# Reading an antibody interface with a cupin protein

The target is a cupin domain-containing protein from Actinomycetes.

Target sequence: MPKVSRDTATQGGDYGPVVELSEDLEPYTVDFRSFREDIDLTPLLKELPDGRCQCPHWGYVFKGELVLRYPDHEETFRAGEAFYAPPGHVPVHTAPGTEYVQFSPTEEVRRASAITLNRFPPLNG

Starting antibody Fv, numbered sequentially along each chain: VH: EVQLLESGGGLVQPGGSLRLSCAASGFTFSDYYMSWVRQAPGKGLEWVSSISANDKYIYYADSVKGRFTISRDNSKNTLYLQMNSLRAEDTAVYYCARDFESYLGIPDGMDVWGQGTTVTVSS VL: QAVLTQPASLSASPGASASLTCTLRSGIRVDINPIYWYQQKPGSPPQYLLRYLIESDKQQGSGVPSRFSGSKDASANAGILLISGLQSEDEADYYCMILYRTSRVFGGGTKLTVL

Structure prediction before any mutation:
Amino acid sequence: MPKVSRDTATQGGDYGPVVELSEDLEPYTVDFRSFREDIDLTPLLKELPDGRCQCPHWGYVFKGELVLRYPDHEETFRAGEAFYAPPGHVPVHTAPGTEYVQFSPTEEVRRASAITLNRFPPLNG
Amino acid sequence: EVQLLESGGGLVQPGGSLRLSCAASGFTFSDYYMSWVRQAPGKGLEWVSSISANDKYIYYADSVKGRFTISRDNSKNTLYLQMNSLRAEDTAVYYCARDFESYLGIPDGMDVWGQGTTVTVSS
Amino acid sequence: QAVLTQPASLSASPGASASLTCTLRSGIRVDINPIYWYQQKPGSPPQYLLRYLIESDKQQGSGVPSRFSGSKDASANAGILLISGLQSEDEADYYCMILYRTSRVFGGGTKLTVL
């Protein structure tokens, strides 16, 4: 499969506050994320070692902004920016309307994302 | 103890309408997605509809979209399913199910089910 | 092609183990989807048994005996419900379920007979 879009991705779903749609484009997993609400994933990641995602991401922000927290700083990624997010992050903010795509090594995604890819439950219930 | 109790089933003619209710108790109703699942006689389980805890996000199976309306009243701990334009293939036992909890990030699926209420659509 | 495929029936002896499979359609990855399992006895509503994603992220349903467990066979793209120490009361229909796009999707069910 040489390409994927939000309309053609076969993995993930619409969880209400978050829509996450992905596909394996070996050796990378492509993940399109859309946020209808501000999302802090800190509670979701509490059960991980150190409470952080260790999967590296490369991506591009189409709209809005995303904040990743590291042990000693935060990184903000905004519309129009390509990014590299090294391991050790917690997503702590998405402006409502944020859309981005990220690419991650599939083996790292399998290891980490079995915990996270299907864990975007609705907020404010 | 966590309980779900469906009501409102019955016999109805094709093209008719019914409104199902599901009374919830023993848990914080407003923290959970709620779902309707049906089972036609001798058949498997078919998901019908889900509603988010704050009723902001609503989902339907293609087979019922446009005919059925899910709703909830969190002040009454009650889930509803308004069924319009009923067809013979809508004949089933309709179950109310507690779906996954908001904010916890760990989906438990449909972990609590009611006893079901029977809808018969006879031609 | 169905999203989830389960064998229609399976037989096993009392005291033995049964492995019930739930195969995901090609293109839907078993390794990232939690697999939910339900038991249904005749005349009764379904009962939640367990959810399995990985060993560190699984949940046993309330009051469900530990002889019910989940796993996955990645090479077959399948979820597995293992029932060890089979008892006559384990004779039932078993359904798997996943969250798929905007839907919850059930398998067709497996009728387990304990002979």
């Amino acid at each position: 499969m040489p390409k994927v879009s939000r309309d053609t991705a076969t993995q993930g779903g619409d969880y209400g506050p978050v829509v996450e749609l992905s596909e394996d484009l070996e050796p990378y997993t492509v993940d399109f994320r859309s946020f209808r609400e501000d999302i802090d994933l800190t509670p979701l990641l509490k059960e991980l070692p150190d409470g952080r995602c260790q999967c590296p991401h490369w991506g591009y922000v189409f709209k809005g902004e995303l904040v990743l927290r590291y042990p000693d700083h935060e990184e903000t990624f905004r519309a129009g920016e390509a990014f590299y997010a090294p391991p050790g992050h917690v997503p702590v903010h998405t402006a409502p309307g944020t859309e981005y795509v990220q690419f991650s090594p599939t083996e790292e995604v399998r290891r980490a994302s079995a915990i996270t890819l299907n864990r975007f439950p609705p907020l404010n219930g | 103890e966590v309980q779900l109790l469906e009501s409102g089933g019955g016999l109805v003619q094709p093209g008719g309408s019914l409104r199902l209710s599901c009374a919830a108790s023993g848990f914080t109703f407003s923290d959970y997605y709620m779902s309707w699942v049906r089972q036609a006689p001798g058949k498997g389980l078919e998901w019908v509809s889900s509603i988010s805890a704050n009723d902001k996000y609503i989902y339907y199976a293609d087979s019922v979209k446009g005919r059925f309306t899910i709703s909830r009243d969190n002040s009454k701990n009650t889930l509803y399913l308004q069924m319009n334009s009923l067809r013979a293939e809508d004949t089933a036992v309709y179950y109310c199910a507690r779906d996954f909890e908001s904010y916890l990030g760990i989906p438990d699926g449909m972990d609590v089910w009611g006893q079901g209420t029977t809808v018969t659509v006879s031609s | 092609q169905a999203v989830l495929t389960q064998p229609a029936s399976l037989s096993a002896s009392p005291g033995a183990s049964a492995s019930l499979t739930c195969t995901l359609r090609s293109g839907i990855r078993v390794d990232i989807n939690p697999i939910y399992w339900y038991q249904q006895k005749p005349g009764s509503p379904p009962q939640y048994l367990l959810r399995y994603l990985i060993e560190s992220d699984k949940q046993q349903g309330s009051g469900v005996p530990s002889r019910f467990s989940g796993s996955k066979d990645a090479s077959a793209n399948a979820g597995i419900l293992l029932i060890s120490g089979l008892q006559s009361e384990d004779e039932a229909d078993y359904y798997c379920m996943i969250l798929y796009r905007t839907s919850r999707v059930f398998g067709g069910g497996t009728k387990l007979t304990v002979l």

Every structure and change in binding described here is predicted, not measured.

## The VH and VL binding loops

Q: Does binding get better or worse with VH Y57L, VH G105S and VL D31E?

A: Worse, by prediction, so the starting design remains the baseline. VH Y57 rests against target G16, P17 and R36 and hydrogen-bonds to E37, a bond leucine cannot make. VH G105 grazes target L44 and R119, and VL D31 forms a salt bridge with target R110. The mutant has no reliable pose, and the blame cannot be divided.

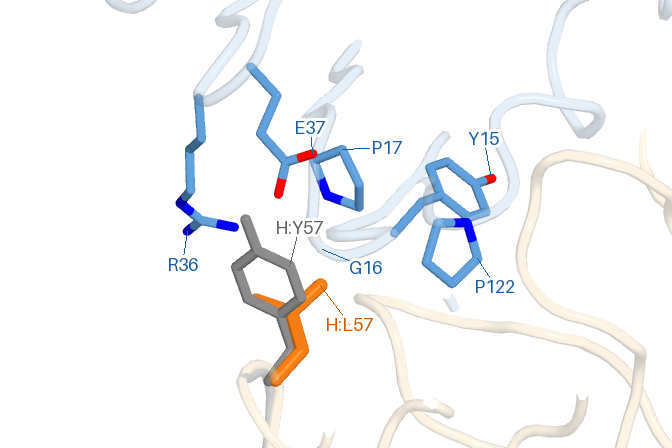
VH Y57L is overlaid on the baseline pose near target P17, R36 and E37, with the old side chain gray, the new one orange and target residues blue. Throughout, dashed lines are the polar contacts of just the one model drawn; the text goes by what most predictions agree on, which may be fewer bonds.

Q: What are VH I106S, VL I32N and VL I54S together likely to do to binding?

A: They are predicted to enhance it, and this mutant becomes the baseline. VL I32 lies against target Q11 and L117, with its backbone bonded to N118; asparagine instead hydrogen-bonds to Q11. VH residue 106 trades a faint contact with target R119 for one with N124, and VL S54 only brushes target A114, where isoleucine packs. Polar groups may suit these largely polar surroundings, but no single substitution can take the credit.

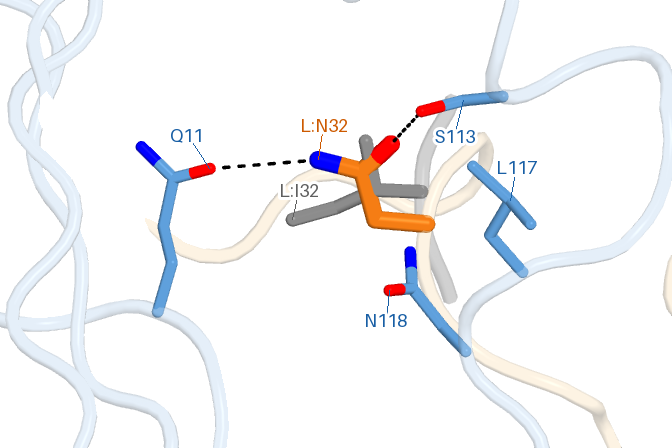
VL I32N is shown with target Q11, S113, L117 and N118.

Q: Does VL P34H gain or lose affinity compared with the baseline?

A: Neither; computed affinity is about the same, and proline stays. VL P34 has no stable target contact here. Histidine lies against target N118 and R119 and hydrogen-bonds to their backbone, while VH P107 gains contact with target P121. The contacts do not explain why this brings no benefit.

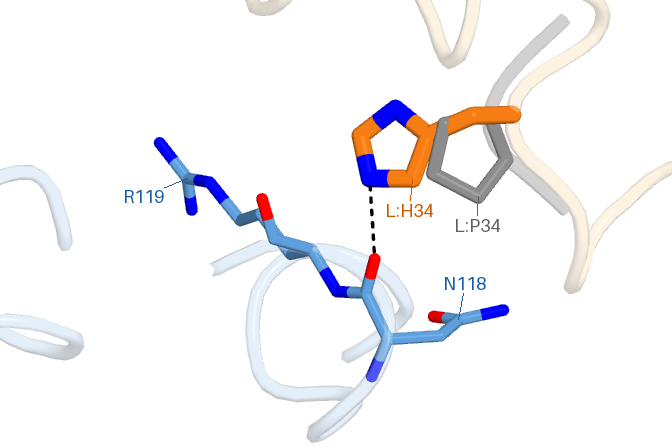
VL P34H is shown beside target N118 and R119.

Q: Relative to the baseline, would VH F100G raise or lower binding?

A: It is expected to lower it, so phenylalanine stays. Neither residue holds a steady contact with the target, but in the mutant VH L104 loses its packing against target P43. Replacing a bulky ring with flexible glycine may loosen CDR-H3, which carries both VH positions.

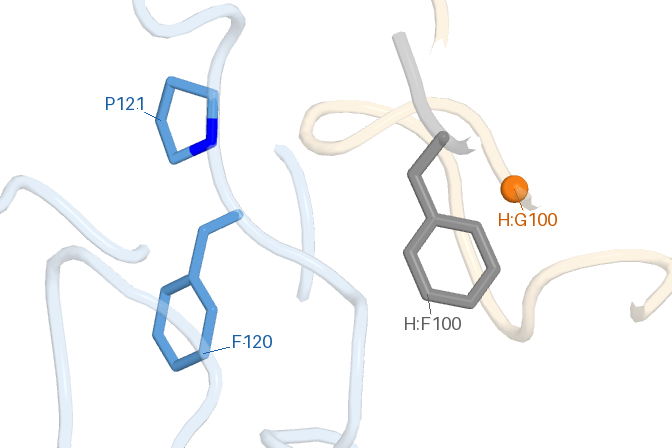
VH F100G is shown near target F120 and P121.

## Around the target loop from R6 to P17

Q: Would a mutant with VH E101K, VL Y100W and VL R101K outcompete the baseline?

A: No, it is predicted to lose, and its placement is uncertain. VL R101 hydrogen-bonds to the backbone of target R6 and A9 and pairs backbone to backbone with D14. Lysine keeps the charge but lacks arginine's broad array of hydrogen-bond donors. That may matter, though VL Y100, which skims target T10, and VH E101, which has no steady contact, change too.

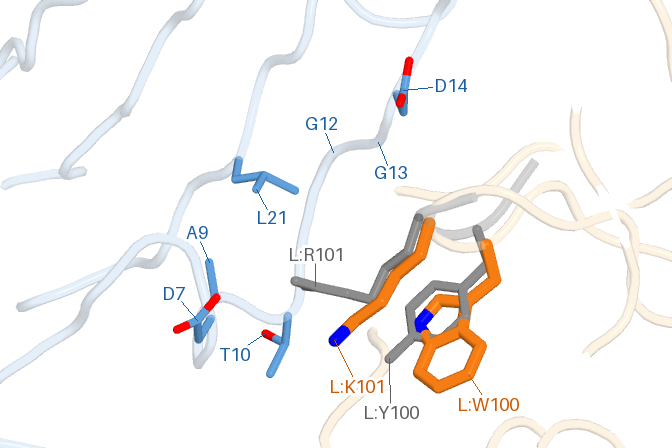
VL R101K and Y100W are shown with target A9, T10 and D14.

Q: Would VH Y33Q and Y57E with VL S56Y bind better or worse than the baseline?

A: Far worse in the prediction, with no dependable pose. The mutant replaces VH Y33, which hydrogen-bonds to the backbone of target Y15, and puts an acid at VH 57, where target E37 could repel it. VL S56, lightly touching target A114 and I115, also becomes much bulkier. Any of these could contribute.

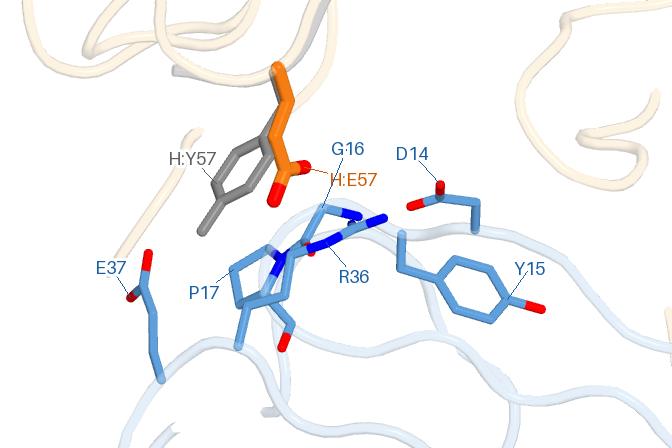
VH Y57E is overlaid on the baseline pose near target P17, R36 and E37.

Q: Does binding get worse or better with VH Y59R?

A: Much worse, by prediction. VH Y59 lies against target D14 and hydrogen-bonds to it and to the backbone of G16. Arginine might seem a natural partner for aspartate, yet the mutant cannot be placed reliably. The fit of the ring and hydroxyl probably matters more than opposite charge.

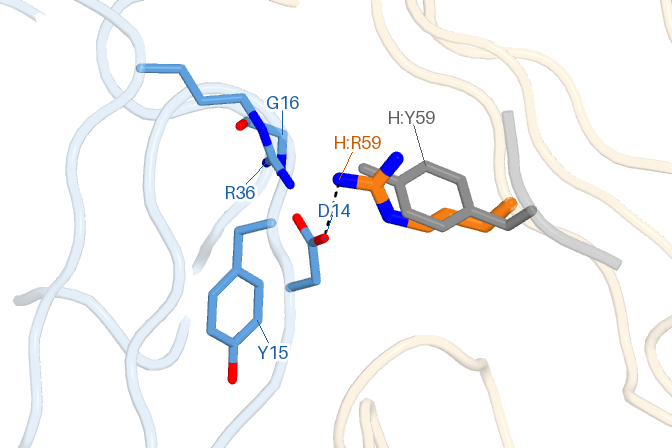
VH Y59R is shown with target D14, Y15, G16 and R36.

Q: What are VH Y33V, VH G105Y and VL L99F likely to do to binding?

A: They are predicted to diminish it sharply, leaving the pose unresolved. Valine cannot reproduce the bond from VH Y33 to target Y15. Rings replace VH G105, which grazes target N124, and VL L99, which sits against target Y15, so crowding is also possible.

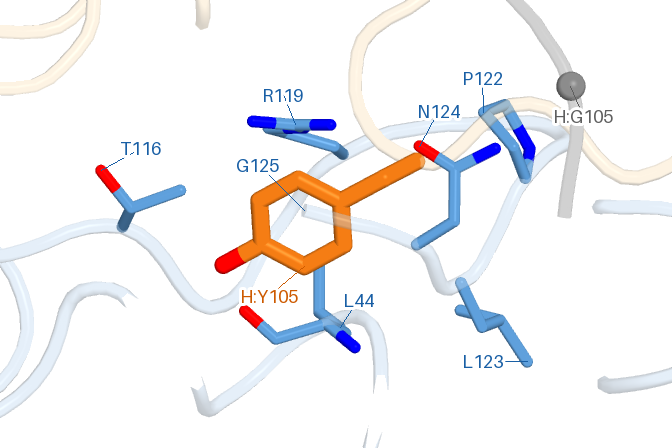
VH G105Y is overlaid on the baseline pose near target L44, R119 and N124.

Q: Does a mutant with VH Y33M, VH F100Y and VL T102H gain or lose affinity?

A: It loses a great deal of predicted affinity and has no trustworthy pose. The VH Y33 hydroxyl is gone, and a larger ring replaces VL T102 against target D14. VH F100, with no steady contact, gains a hydroxyl. Their separate effects are unknown.

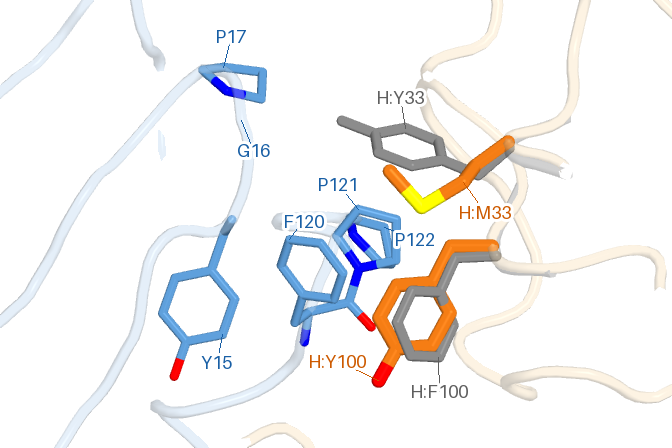
VH Y33M and F100Y are overlaid on the baseline pose near target Y15, F120 and P121.

Q: Would VH Y59L, VL S54E and VL T102N raise or lower binding?

A: They are expected to lower it greatly, and no clear pose emerges. Leucine cannot make the hydrogen bonds of VH Y59 to target D14 and G16, a plausible cause given the arginine result. However, VL T102 also touches target D14, and VL S54E adds charge near target A114.

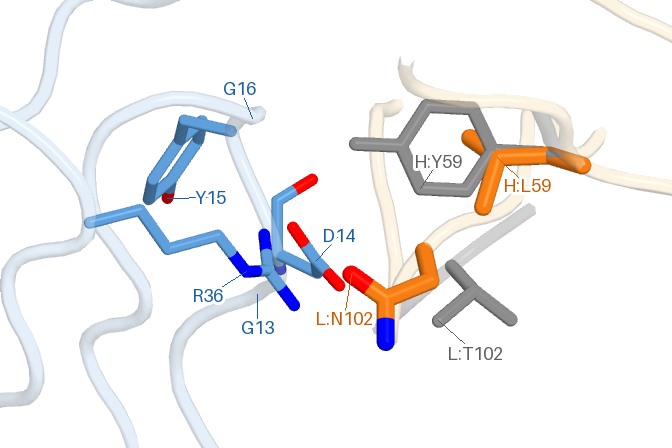
VH Y59L and VL T102N are overlaid on the baseline pose near target D14, Y15 and G16.

Q: Would a mutant with VH Y33E, VH S106D and VL R29E outcompete the baseline?

A: No, it is predicted to lose by a wide margin, without a settled pose. VL R29 sits near the like charge of target R110, so reversing it looks attractive. Any benefit may be outweighed by losing the VH Y33 bond to target Y15, or by the added acids, including one at VH 106 near target N124.

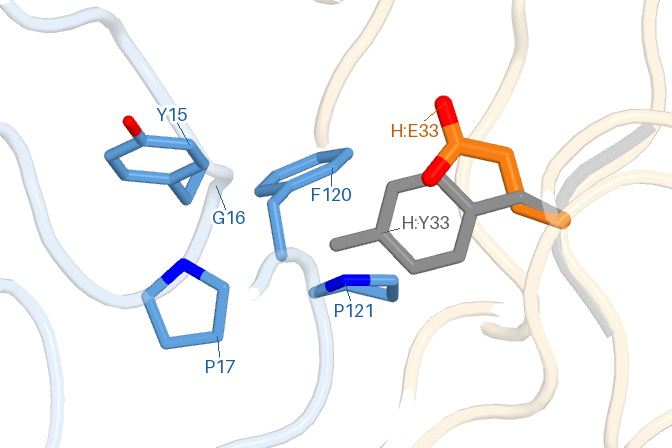
VH Y33E is overlaid on the baseline pose near target Y15, G16 and F120.

Q: Would VH Y33M alone bind better or worse than the baseline?

A: Worse, as modelled. The hydrogen bond to the backbone of target Y15 disappears, and methionine finds no lasting contact. New packing of VL R29 against target Q11 does not compensate. This suggests that the site favors a hydroxyl held out on a rigid ring, which glutamine, valine and glutamate also lack.

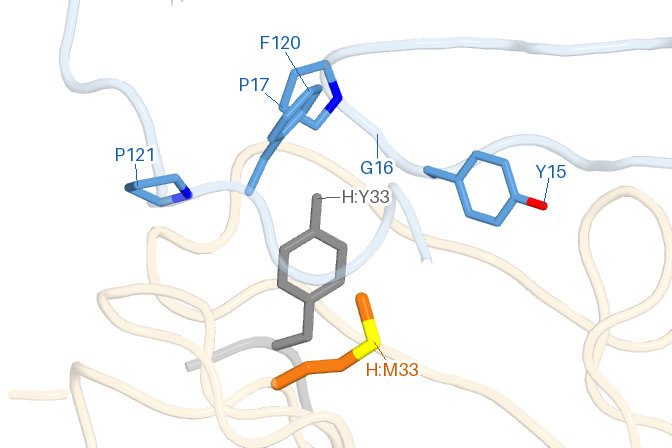
VH Y33M is shown with target Y15, G16, P17 and F120.

Q: Does binding get better or worse with VL R101N?

A: Far worse, by prediction, and the pose becomes uncertain. Asparagine could in principle keep the main-chain pairing with target D14, but it is neutral and probably too short to reach the backbone of target R6 and A9. The arginine side chain itself appears to matter.

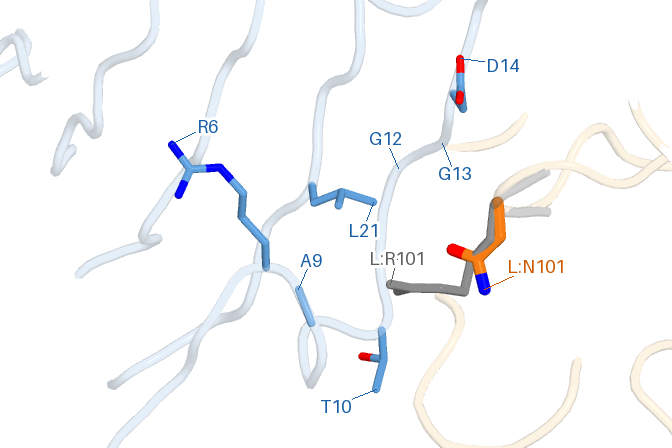
VL R101N is overlaid on the baseline pose near target R6, A9 and D14.

Q: What is VH Y57D likely to do to binding?

A: It is predicted to weaken it severely, with no reliable placement. Aspartate lacks the ring that covers target G16, P17 and R36, and offers target E37 a like charge in place of a hydrogen-bond donor. A need for both ring and hydroxyl would also fit the leucine and glutamate mutants.

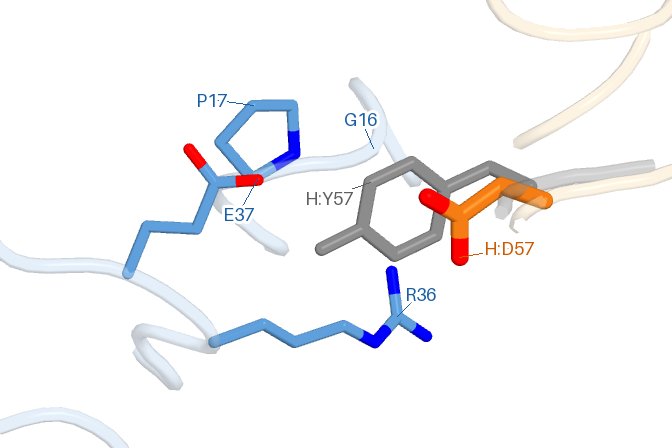
VH Y57D is overlaid on the baseline pose near target G16, P17, R36 and E37.

## The target helices and neighboring loops

Q: Would VH L104R raise or lower binding relative to the baseline?

A: It is expected to lower it steeply, so leucine stays. VH L104 nestles against target P43 and L123, both nonpolar. A long, charged side chain probably suits that patch poorly, though the mutant gives no firm pose to inspect.

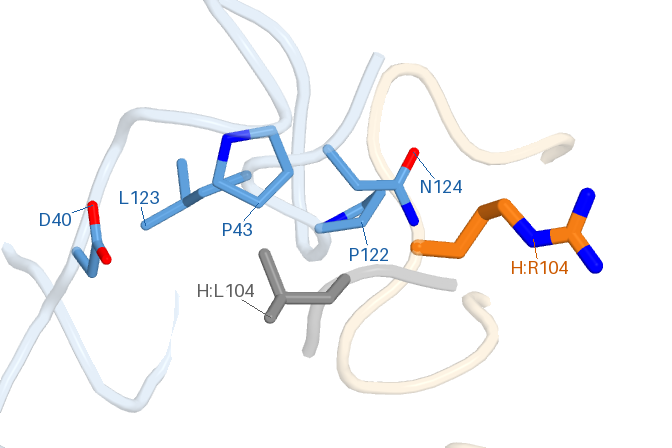
VH L104R is overlaid on the baseline pose near target D40, P43 and L123.

Q: Would VL D57N outcompete the baseline for the target?

A: Yes, by a large predicted margin, and it becomes the baseline. VL D57 touches and hydrogen-bonds to target T116; asparagine bonds to the T116 backbone and rests against N118. The pose shifts: VH Y33 now packs against target F120, VH G105 pairs backbone to backbone with that residue, and VH P107 meets target N118. An amide can donate a hydrogen bond where a carboxylate only accepts, which may favor this new seating.

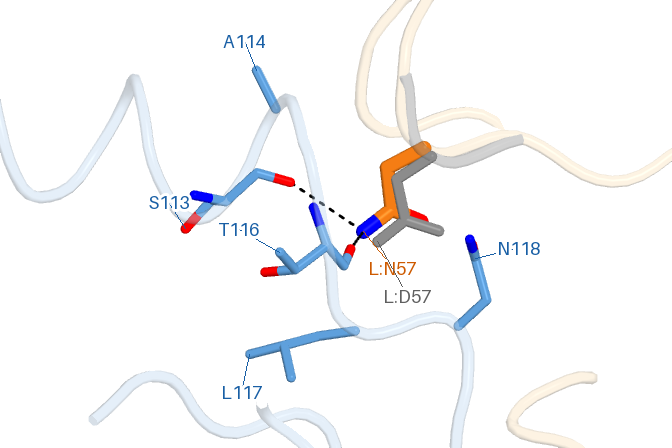
VL D57N is shown near target T116, L117 and N118, with the old binder overlaid on the new pose.

Q: Would VH Y33M with VL R29E and R101K bind better or worse than this baseline?

A: Far worse, as computed, so the baseline stands. VH M33 loses the contacts with target Y15 and F120. VL E29 touches target Q11, but the salt bridge with D24 becomes a meeting of like charges. VL K101 pairs its backbone with target G12 and D14 but gives up R6, D7 and A9. Elsewhere, VL L99 leaves target Y15, while VL S54 gains a bond to the backbone of target A114. Several losses probably add up.

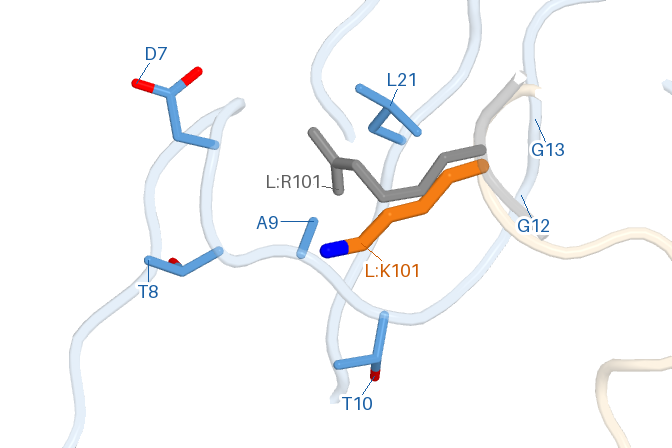
VL R101K is shown with target D7, A9, T10 and G12.

## The whole interface

The best design carries VH I106S with VL I32N, I54S and D57N, and is predicted to bind far better than the start, in a confidently modelled pose.

Final sequence: VH: EVQLLESGGGLVQPGGSLRLSCAASGFTFSDYYMSWVRQAPGKGLEWVSSISANDKYIYYADSVKGRFTISRDNSKNTLYLQMNSLRAEDTAVYYCARDFESYLGSPDGMDVWGQGTTVTVSS VL: QAVLTQPASLSASPGASASLTCTLRSGIRVDNNPIYWYQQKPGSPPQYLLRYLSESNKQQGSGVPSRFSGSKDASANAGILLISGLQSEDEADYYCMILYRTSRVFGGGTKLTVL

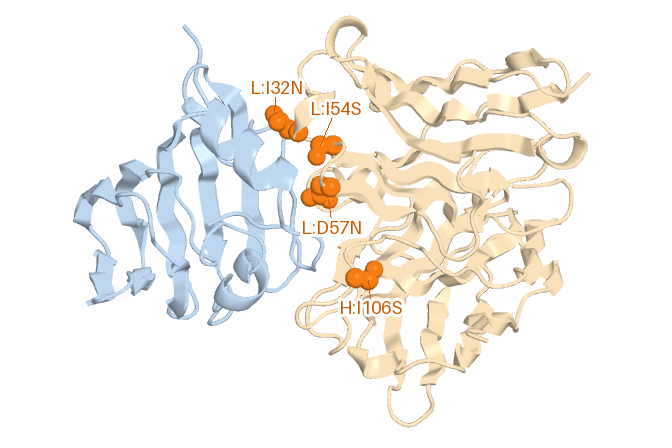
The final complex shows the target in pale blue and the binder in pale orange, with side chains that differ from the start as orange spheres.

The predictions favor tyrosines at VH 33, 57 and 59, combining ring packing with hydrogen bonds around target D14 to P17 and E37. They favor arginine at VL 101 to reach the backbone of target R6 and A9, nonpolar leucine at VH 104 against target P43 and L44, and phenylalanine over glycine at VH 100. VL R29, L99 and T102 contact target D24, Y15 and D14 respectively, though none is tested alone.

Beside target T116 and N118, the predictions strongly prefer a neutral amide to an acid at VL 57. They also favor small polar residues at VH 106, VL 32 and VL 54, taken as a group. They argue against replacing the interface tyrosines, shortening VL R101, placing an acid beside target E37, or putting charge on the nonpolar patch around target P43.